# Antibody Fv design against a Eubacteriales carrier domain-containing protein

Target sequence: MRPGTPDPGISALSAKKEAYLMQLSDDVILNLIASVCGTPRALEDGVDLIESGLMDSLARITLFEGLEDLGVELSPTQLSPDALRSARSILAAVREAL

Starting Fv: VH: EVKLLESGPGLVQPSQTLSLTCTVSGFSLSYFGVSWVRQPPGKGLEWIAAIALFGKETYNSALKSRLSINRDTSKSQVFLKMNSLQTEDTAIYFCTRTEFYIAFNYWGPGTMVTVSS VL: DIQMTQSPPSLSASLGDKVTITCQASQDIGKFLAWYQQKPGKAPRQLIRYASELALGTPSRFSGSGSGRDFSFSISNVASEDIASYYCLQHVDGYTFGAGTKLEIK

Here is the predicted structure of the unmutated complex.
């Protein structure tokens, strides 16, 4: 038996939050990425968001603030710098953090 | 369920200011943008304005001088104002949820605005 | 500003036909092009996103292709419920609809 089993009311709230976060569509996250970069071209395959200048210092701050607003718990220290190079790698990191 | 609903005056006179409201439900304006698109009778679709995440406003360049788009996130409402109305502004006005990747994926039913003396 | 040239302005088809509609952008828009269907008196409905992806609920007889400046939209096995106007939309820099194509069944 797992130690620390929460009471049923707390488990139901946690399950509801997890179901909400799992229902965050890829489209929501992609829309955030394009919005912080200022262009849907940030979402194209093969674009390096760092080398192109689309993911500058302000965009990074805004990205993590936006993720926090969506309820995604992902801090800048939890990502390798390479994770910010593409929309695909950012999306993967967000999904792993859920 | 995602829904958008336009409301407006129906009939207005030339030179007056049009005020339209888009009331949304099933999503938050904090996470999604909204655009206004119009369609004159028997004619095609024309995008006129958008308000995106972080409140960024964009306008159709041909109409920009007469347009203002705003939102109240707490009331789930987006507002469009168009000054100096002319008869060619007669159209059905739609609001639509707007995303950079998807463009316009959910639409209201539209509201008819007739500009006539 | 980006212009979208849509052809043809109207089409007449028999049931079961394959029809094709084209859009050309005045500059490279990547794949940021969507296709919309609008039936008389109704709001538009998105059928295709990102040039070729079917939107949720779009029947597989609809298809889109292209990138850059030249785009195509096709309906295989045209049915009576396909009577509508069809519009392309670029959304890479602002938003620009094509002029539309009215499809009729003869």
């Amino acid at each position: 038996m797992r130690p620390g089993t929460p009471d049923p009311g707390i488990s139901a709230l946690s399950a509801k939050k997890e179901a909400y976060l799992m229902q965050l569509s890829d489209d929501v996250i992609l829309n955030l990425i394009a919005s912080v970069c200022g262009t849907p071209r940030a979402l194209e395959d093969g674009v390096d968001l760092i080398e192109s200048g689309l993911m500058d210092s302000l965009a990074r701050i805004t990205l993590f603030e936006g993720l926090e607003d969506l309820g995604v718990e992902l801090s800048p220290t939890q990502l390798s710098p390479d994770a910010l190079r593409s929309a695909r790698s950012i999306l993967a990191a967000v999904r792993e953090a859920l | 369920e995602v829904k958008l609903l336009e409301s407006g005056p129906g009939l207005v006179q030339p030179s007056q200011t049009l005020s339209l409201t888009c009331t949304v439900s099933g999503f938050s304006l904090s996470y999604f943008g909204v655009s206004w698109v119009r369609q004159p009778p028997g004619k095609g679709l024309e995008w006129i304005a958008a308000i995106a995440l972080f409140g960024k406003e964009t306008y159709n360049s041909a109409l920009k001088s007469r347009l203002s788009i705003n939102r109240d996130t707490s009331k789930s409402q987006v507002f469009l104002k168009m000054n100096s109305l002319q008869t060619e502004d007669t159209a059905i006005y739609f609001c639509t949820r707007t995303e950079f990747y998807i463009a316009f994926n959910y639409w209201g039913p539209g509201t008819m605005v007739t500009v006539s003396s | 500003d980006i212009q979208m040239t849509q052809s043809p302005p109207s089409l007449s088809a028999s049931l079961g036909d394959k029809v094709t509609i084209t859009c050309q952008a005045s500059q490279d828009i990547g794949k940021f092009l969507a296709w919309y269907q609008q039936k008389p008196g109704k709001a538009p409905r998105q059928l295709i996103r990102y040039a070729s992806e079917l939107a949720l609920g779009t029947p597989s007889r609809f298809s889109g292709s292209g990138s850059g400046r030249d785009f195509s939209f096709s309906i295989s096995n045209v049915a009576s419920e396909d009577i509508a106007s069809y519009y392309c939309l670029q959304h890479v820099d602002g938003y620009t609809f094509g002029a539309g194509t009215k499809l009729e069944i003869k």

## The site

The site centers on a target helix spanning D27 to V36. Heavy F54 rests on a largely hydrophobic patch formed by L32, S35, V36 and T62, while CDR-H3 lies along D27, N31 and A34, and heavy Y31 reaches D69 and L70. The light chain covers P40, R41 and E44, and light R49 forms a salt bridge with D27.

Antibody residues are marked heavy or light, and unmarked residues belong to the target. Numbering is sequential along each chain. All structures here are models, and the effects on binding are computed estimates that no experiment has tested. Each trial is compared with the parent sequence, the best design so far, and its mutations are kept only if it improves on that parent.

## Heavy-chain loops along the central helix

Trial 1, heavy Y31H + heavy F100E, is expected to enhance affinity. In CDR-H1, the histidine hydrogen-bonds to the side chain of D69, where the tyrosine reached its backbone. In CDR-H3, the glutamate stays against A34 and P40 but gives up S35. Both positions keep their backbone hydrogen bonds to N31. The histidine may suit its acidic neighbor better, although neither mutation is tested alone. This pair enters the parent sequence.

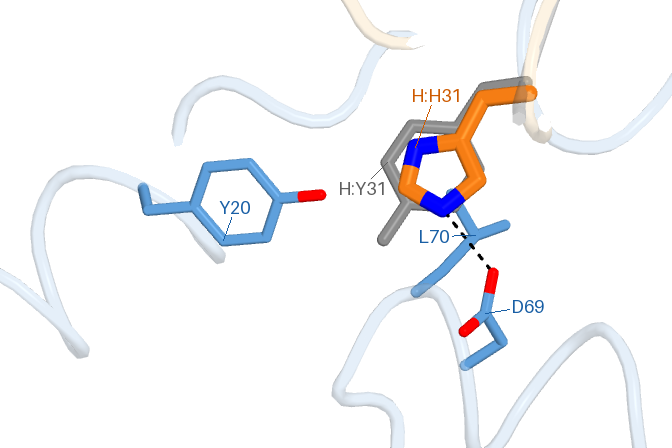
Heavy Y31H near Y20, D69 and L70, with the old side chain in gray, the new one in orange and target residues in blue. Dashes in these pictures mark polar contacts in a single prediction; only those that persist from model to model count as bonds in the text.

In trial 2, heavy L53N + heavy F54D + heavy E99F + light F32V is predicted to be strongly deleterious. The model finds no reliable placement for the antibody, so new contacts cannot be read. One plausible cost is the aspartate at heavy 54, which would bring a charge to the hydrophobic patch around L32 and V36.

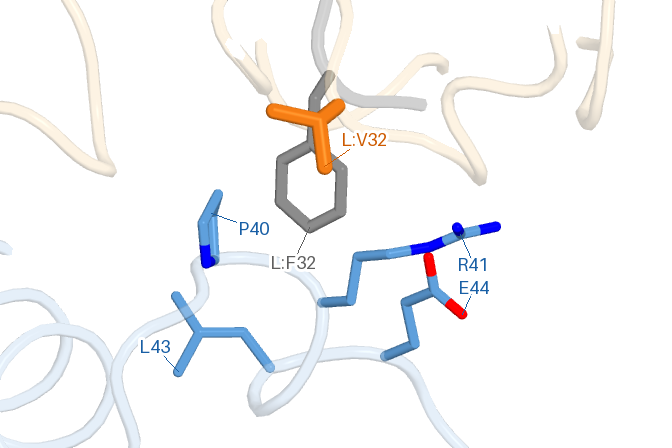
Light F32V with target P40, R41, L43 and E44.

Trial 3 combines heavy L53E + heavy E100L + heavy Y101L + light Y50L and is predicted to be neutral. Heavy E53 hydrogen-bonds to S35, heavy L100 extends over G38 and T39, and heavy L101 trades L30 and L43 for D27 and N31. Light L50 has no stable partner. Elsewhere, heavy H31 loses its backbone bond to N31 and heavy F32 leaves V28, so gains and losses may cancel.

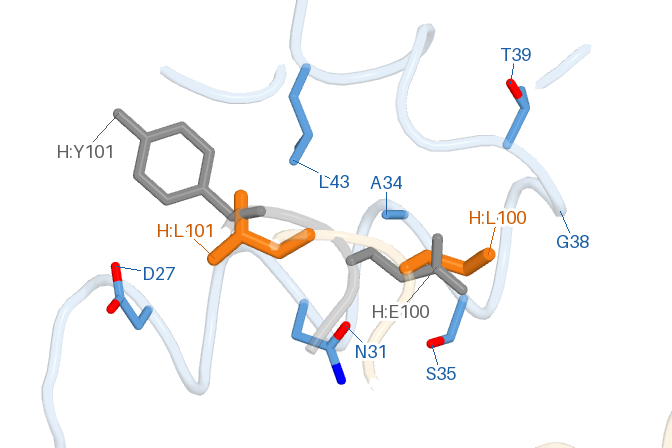
Heavy E100L + heavy Y101L with target D27, N31, A34, S35, G38, T39 and L43.

## The margins of the site

Reduced affinity is expected for trial 4, heavy L53R + light G30R + light Y50Q + light V92I. Light R30 forms a salt bridge with E44, while heavy R53 and light I92 touch the same residues as their predecessors and light Q50 finds no lasting contact. CDR-H1 loosens from V28, N31 and L70, which may outweigh the salt bridge and several new heavy-chain hydrogen bonds.

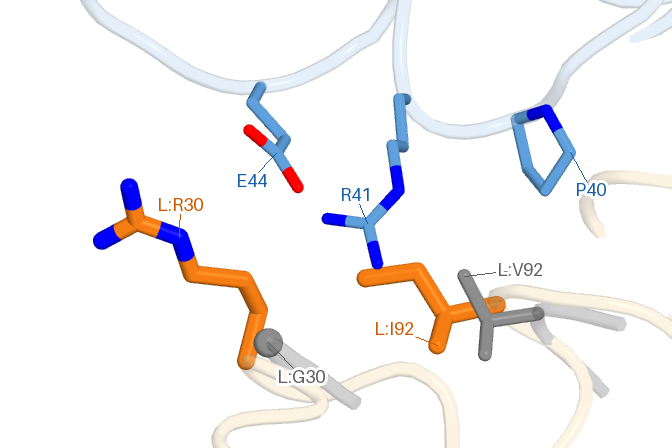
Light V92I + light G30R beside P40, R41 and E44.

Trial 5, heavy L53P + light D28E + light R49K, is also predicted to be deleterious. The proline still lies against S35, light E28 keeps the backbone bond to R41, and light K49 keeps the salt bridge with D27. These contacts do not explain the result, though proline might restrict the shape of CDR-H2.

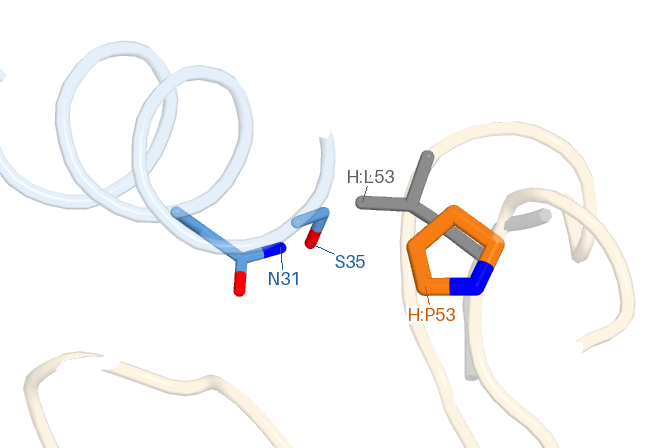
Heavy L53P beside N31 and S35.

With heavy H31M + light F32A, trial 6 is expected to leave affinity about the same. Methionine retains L70 but loses the hydrogen bonds to N31 and D69. In CDR-L1, alanine reaches only P40, where the ring also covered R41 and E44. CDR-H3 may compensate through new contacts with D27, N31 and S35.

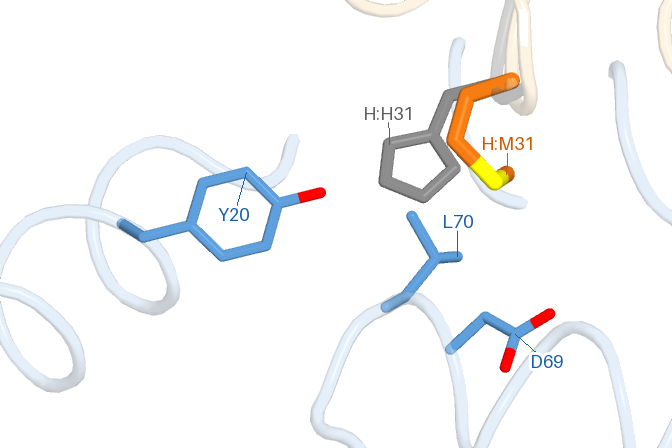
Heavy H31M near Y20, D69 and L70.

Trial 7, heavy S30G + heavy Y101A + light Y50L, is predicted to be neutral. Heavy 30 and light 50 hardly engage the target to begin with. Heavy A101 touches N31 in place of L30 and L43, and heavy H31 loses its backbone bond to N31. As in trial 3, the aromatic ring at heavy 101 appears dispensable.

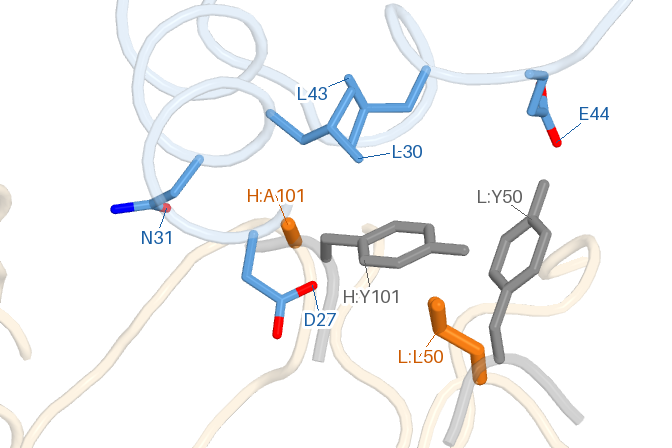
Heavy Y101A + light Y50L with target D27, L30, N31, L43 and E44.

## Around D27 and R41

In trial 8, heavy E99N + heavy Y101K + heavy I102Y is predicted to be beneficial. Heavy E99 places a negative charge close to D27, whereas the neutral asparagine hydrogen-bonds to it. Heavy K101 keeps contact with L43, and heavy Y102 takes over the isoleucine's place against D27. CDR-H1 gains contacts with D27, V28 and N31, while light R49 loses its salt bridge. Relief of charge repulsion is a likely contributor, and all three mutations are carried forward.

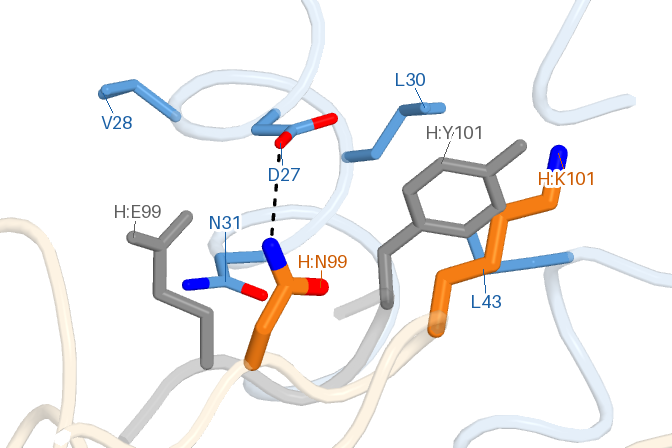
Heavy Y101K + heavy E99N with target D27, V28, L30, N31 and L43.

Trial 9, heavy F32R + heavy F54Q + light D28S + light F32Y, is expected to reduce affinity sharply. New polar contacts appear: heavy R32 forms a salt bridge with D27, heavy Q54 hydrogen-bonds to S35, and light Y32 bonds to E44 and the P40 backbone. Light S28 keeps its backbone bond to R41. However, the antibody shifts, and the packing that the heavy-chain rings made against V28, N31, V36 and T62 disappears. The polar contacts seem a poor substitute.

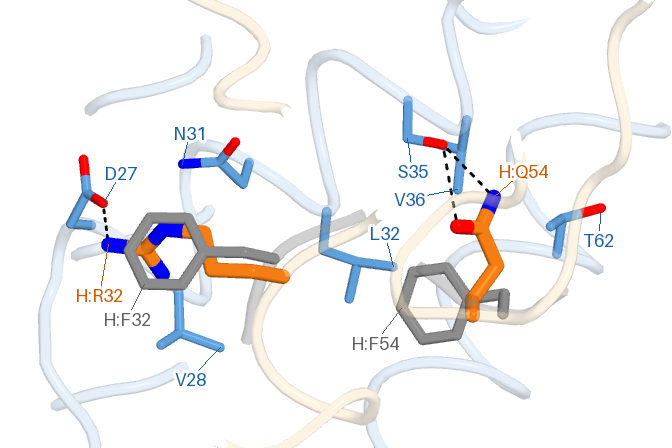
Heavy F54Q + heavy F32R with D27, V28, N31, L32, S35, V36 and T62, with the old binder superimposed on the new pose.

Light D28Y + light Y50L, in trial 10, is predicted to be deleterious. The tyrosine lies against R41, but the backbone hydrogen bond from light 28 is gone, and light L50 again lacks a partner. Heavy N99 also loses its bond to D27. Because light Y50L appears in two neutral trials, the tyrosine at light 28 is the likelier cause.

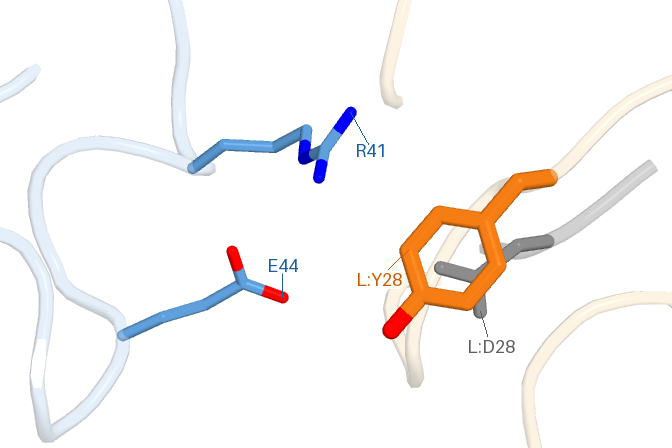
Light D28Y beside R41 and E44.

A large drop in affinity is expected from trial 11, heavy F32V + heavy L53S + light D28K + light I29S. The smaller heavy-chain residues only graze the central helix, heavy Y102 leaves D27, and the binding orientation changes. Light K28 preserves the backbone bond to R41 but brings a positive charge near it, while light 29 stays marginal. Lost packing along the helix is a plausible explanation.

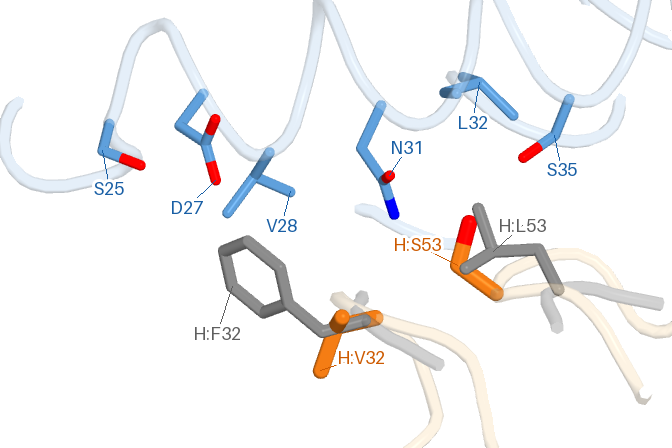
Heavy L53S + heavy F32V with target S25, D27, V28, N31, L32 and S35.

## CDR-H2 and the patch at L32 and S35

Trial 12, heavy A52D + heavy F54L + heavy N105D + light V92D, is expected to enhance affinity. Heavy D52 hydrogen-bonds to S35, which the alanine did not engage, and heavy K56 gains a bond to the S35 backbone. Heavy L54 keeps L32 and S35 covered while releasing V36 and T62. In CDR-L3, light D92 adds a salt bridge with R41. Heavy 105 remains out of contact, and heavy H31 moves from L70 to L24. The new polar pairs may help because hydrophobic cover on L32 is retained. All four mutations join the parent sequence.

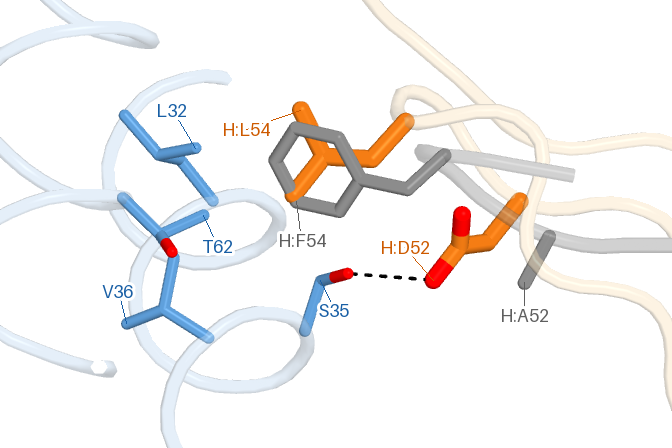
Heavy F54L + heavy A52D with target L32, S35, V36 and T62.

In trial 13, heavy L54F + heavy N99L + heavy E100I + light F32D is predicted to be strongly deleterious. The restored phenylalanine regains V36 and T62, and heavy I100 adds S35 and P40. However, heavy L99 cannot hydrogen-bond to D27, and heavy D52 loses its bond to S35. Light D32 pairs with R41 but also sits close to the like-charged E44. The extra hydrophobic contact apparently fails to offset these polar costs.

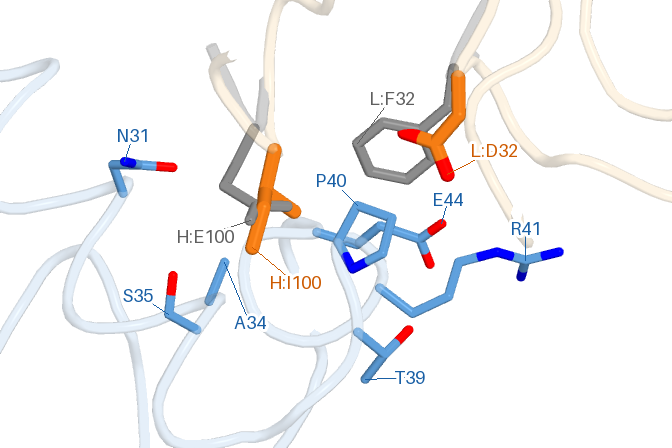
Heavy E100I + light F32D with target N31, A34, S35, T39, P40, R41 and E44.

Trial 14, heavy F32H + heavy L54P + light Y50F, is likewise expected to reduce affinity substantially. The histidine merely brushes the helix where phenylalanine rested on D27 and V28. The proline touches S35 and T62 but leaves L32, and heavy D52 and heavy K56 lose their bonds to S35. Light F50 makes no stable contact, so the cost probably lies in the heavy chain.

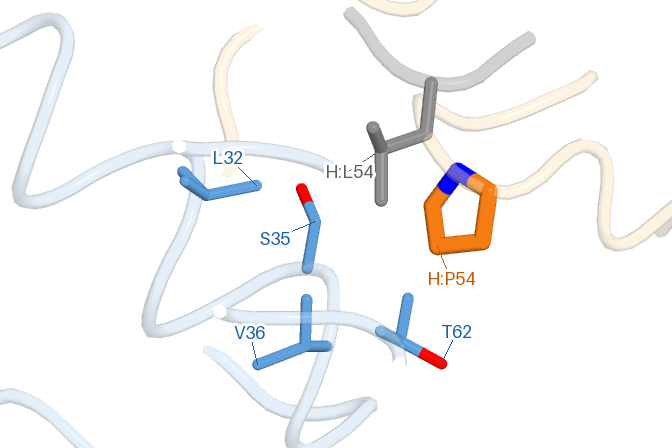
Heavy L54P with target L32, S35, V36 and T62.

For trial 15, heavy L53Y + heavy K101V, the prediction is strongly deleterious. Locally, both residues gain contacts: the tyrosine adds S35 and a hydrogen bond to the L32 backbone, and the valine settles against L30 and L43. Farther away, heavy H31 loses its hydrogen bond to Y20 and its packing against Y20 and L24, returning to L70. That rearrangement may matter, but the local contacts do not account for so large a change.

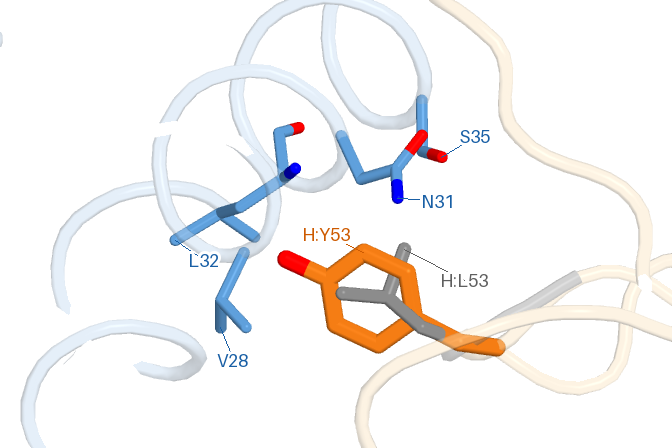
Heavy L53Y with target V28, N31, L32 and S35.

## The charged flanks

Trial 16, heavy N99S + heavy E100G + light H91D, is predicted to be neutral. Serine gives up the bond to D27, while glycine loses packing on N31 and A34 but keeps the backbone bond to N31. Light 91 remains at the fringe of P40. Light Y50 gains a hydrogen bond to E44 as light D28 loses its salt bridge with R41. The side chain at heavy 100 appears to contribute little.

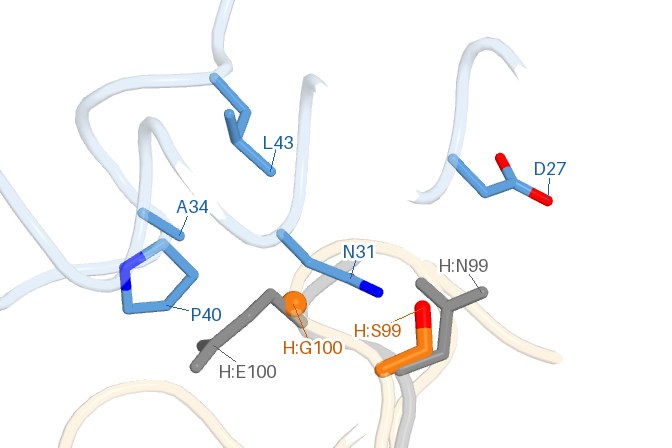
Heavy E100G + heavy N99S with target D27, N31, A34, P40 and L43.

Heavy D52Y + heavy N99D, in trial 17, is expected to reduce affinity. The tyrosine only skims S35, and the hydrogen bonds from heavy 52 and heavy K56 are lost. Heavy D99 replaces a hydrogen bond to D27 with a nearby like charge. Since serine is tolerated here, repulsion seems a likelier cost at heavy 99 than the missing bond.

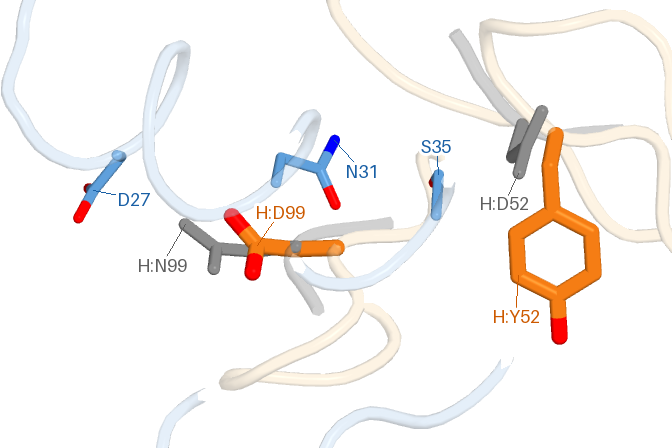
Heavy N99D + heavy D52Y with target D27, N31 and S35.

Little change in affinity is expected from trial 18, light D28G + light G30L. Glycine keeps the backbone bond to R41 but loses the salt bridge. The leucine lies against R41 and E44, and light Y50 hydrogen-bonds to E44, which may make up the difference.

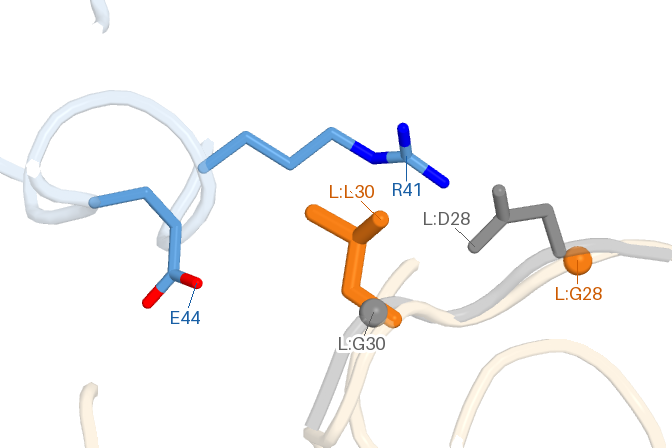
Light G30L + light D28G beside R41 and E44.

## The whole interface

The best design is the parent sequence established in trial 12, which also carries the mutations from trials 1 and 8. Its interface is modeled with confidence, and its predicted affinity is much higher than that of the starting Fv.

Final Fv: VH: EVKLLESGPGLVQPSQTLSLTCTVSGFSLSHFGVSWVRQPPGKGLEWIAAIDLLGKETYNSALKSRLSINRDTSKSQVFLKMNSLQTEDTAIYFCTRTNEKYAFDYWGPGTMVTVSS VL: DIQMTQSPPSLSASLGDKVTITCQASQDIGKFLAWYQQKPGKAPRQLIRYASELALGTPSRFSGSGSGRDFSFSISNVASEDIASYYCLQHDDGYTFGAGTKLEIK

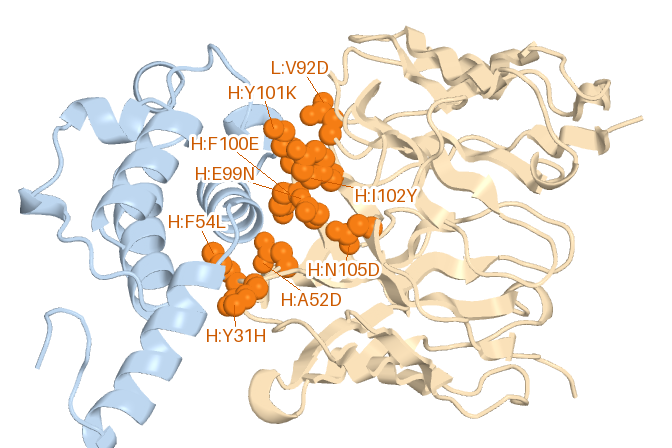
The final complex, with the target in pale blue, the binder in pale orange and side chains that differ from the start as orange spheres.

## What this target wants

The predictions favor hydrophobic packing along the central helix, bordered by well-matched polar groups. Phenylalanine at heavy 32 covers D27 and V28, and every trial replacing it is predicted to be strongly deleterious, although always alongside other mutations. Leucines at heavy 53 and 54 cover L32, with phenylalanine also workable at 54. Heavy H31 meets Y20, L24 and V28 and bonds to N31 through its backbone.

Among the polar sites, the models favor aspartate at heavy 52 and lysine at heavy 56 for S35, and a small neutral residue such as asparagine at heavy 99, with heavy Y102 alongside, for D27. Heavy 100 bonds to N31 through its backbone and accepts varied side chains. R41 is served by aspartate at light 92, the backbone of light 28 and the ring of light F32, though alanine at light 32 is tolerated in one combination.

The predictions argue against negative charge close to D27 or E44, proline at heavy 53 or 54, and polar residues at heavy 54. They also argue against adding a salt bridge or hydrogen bond at the expense of packing on the central helix.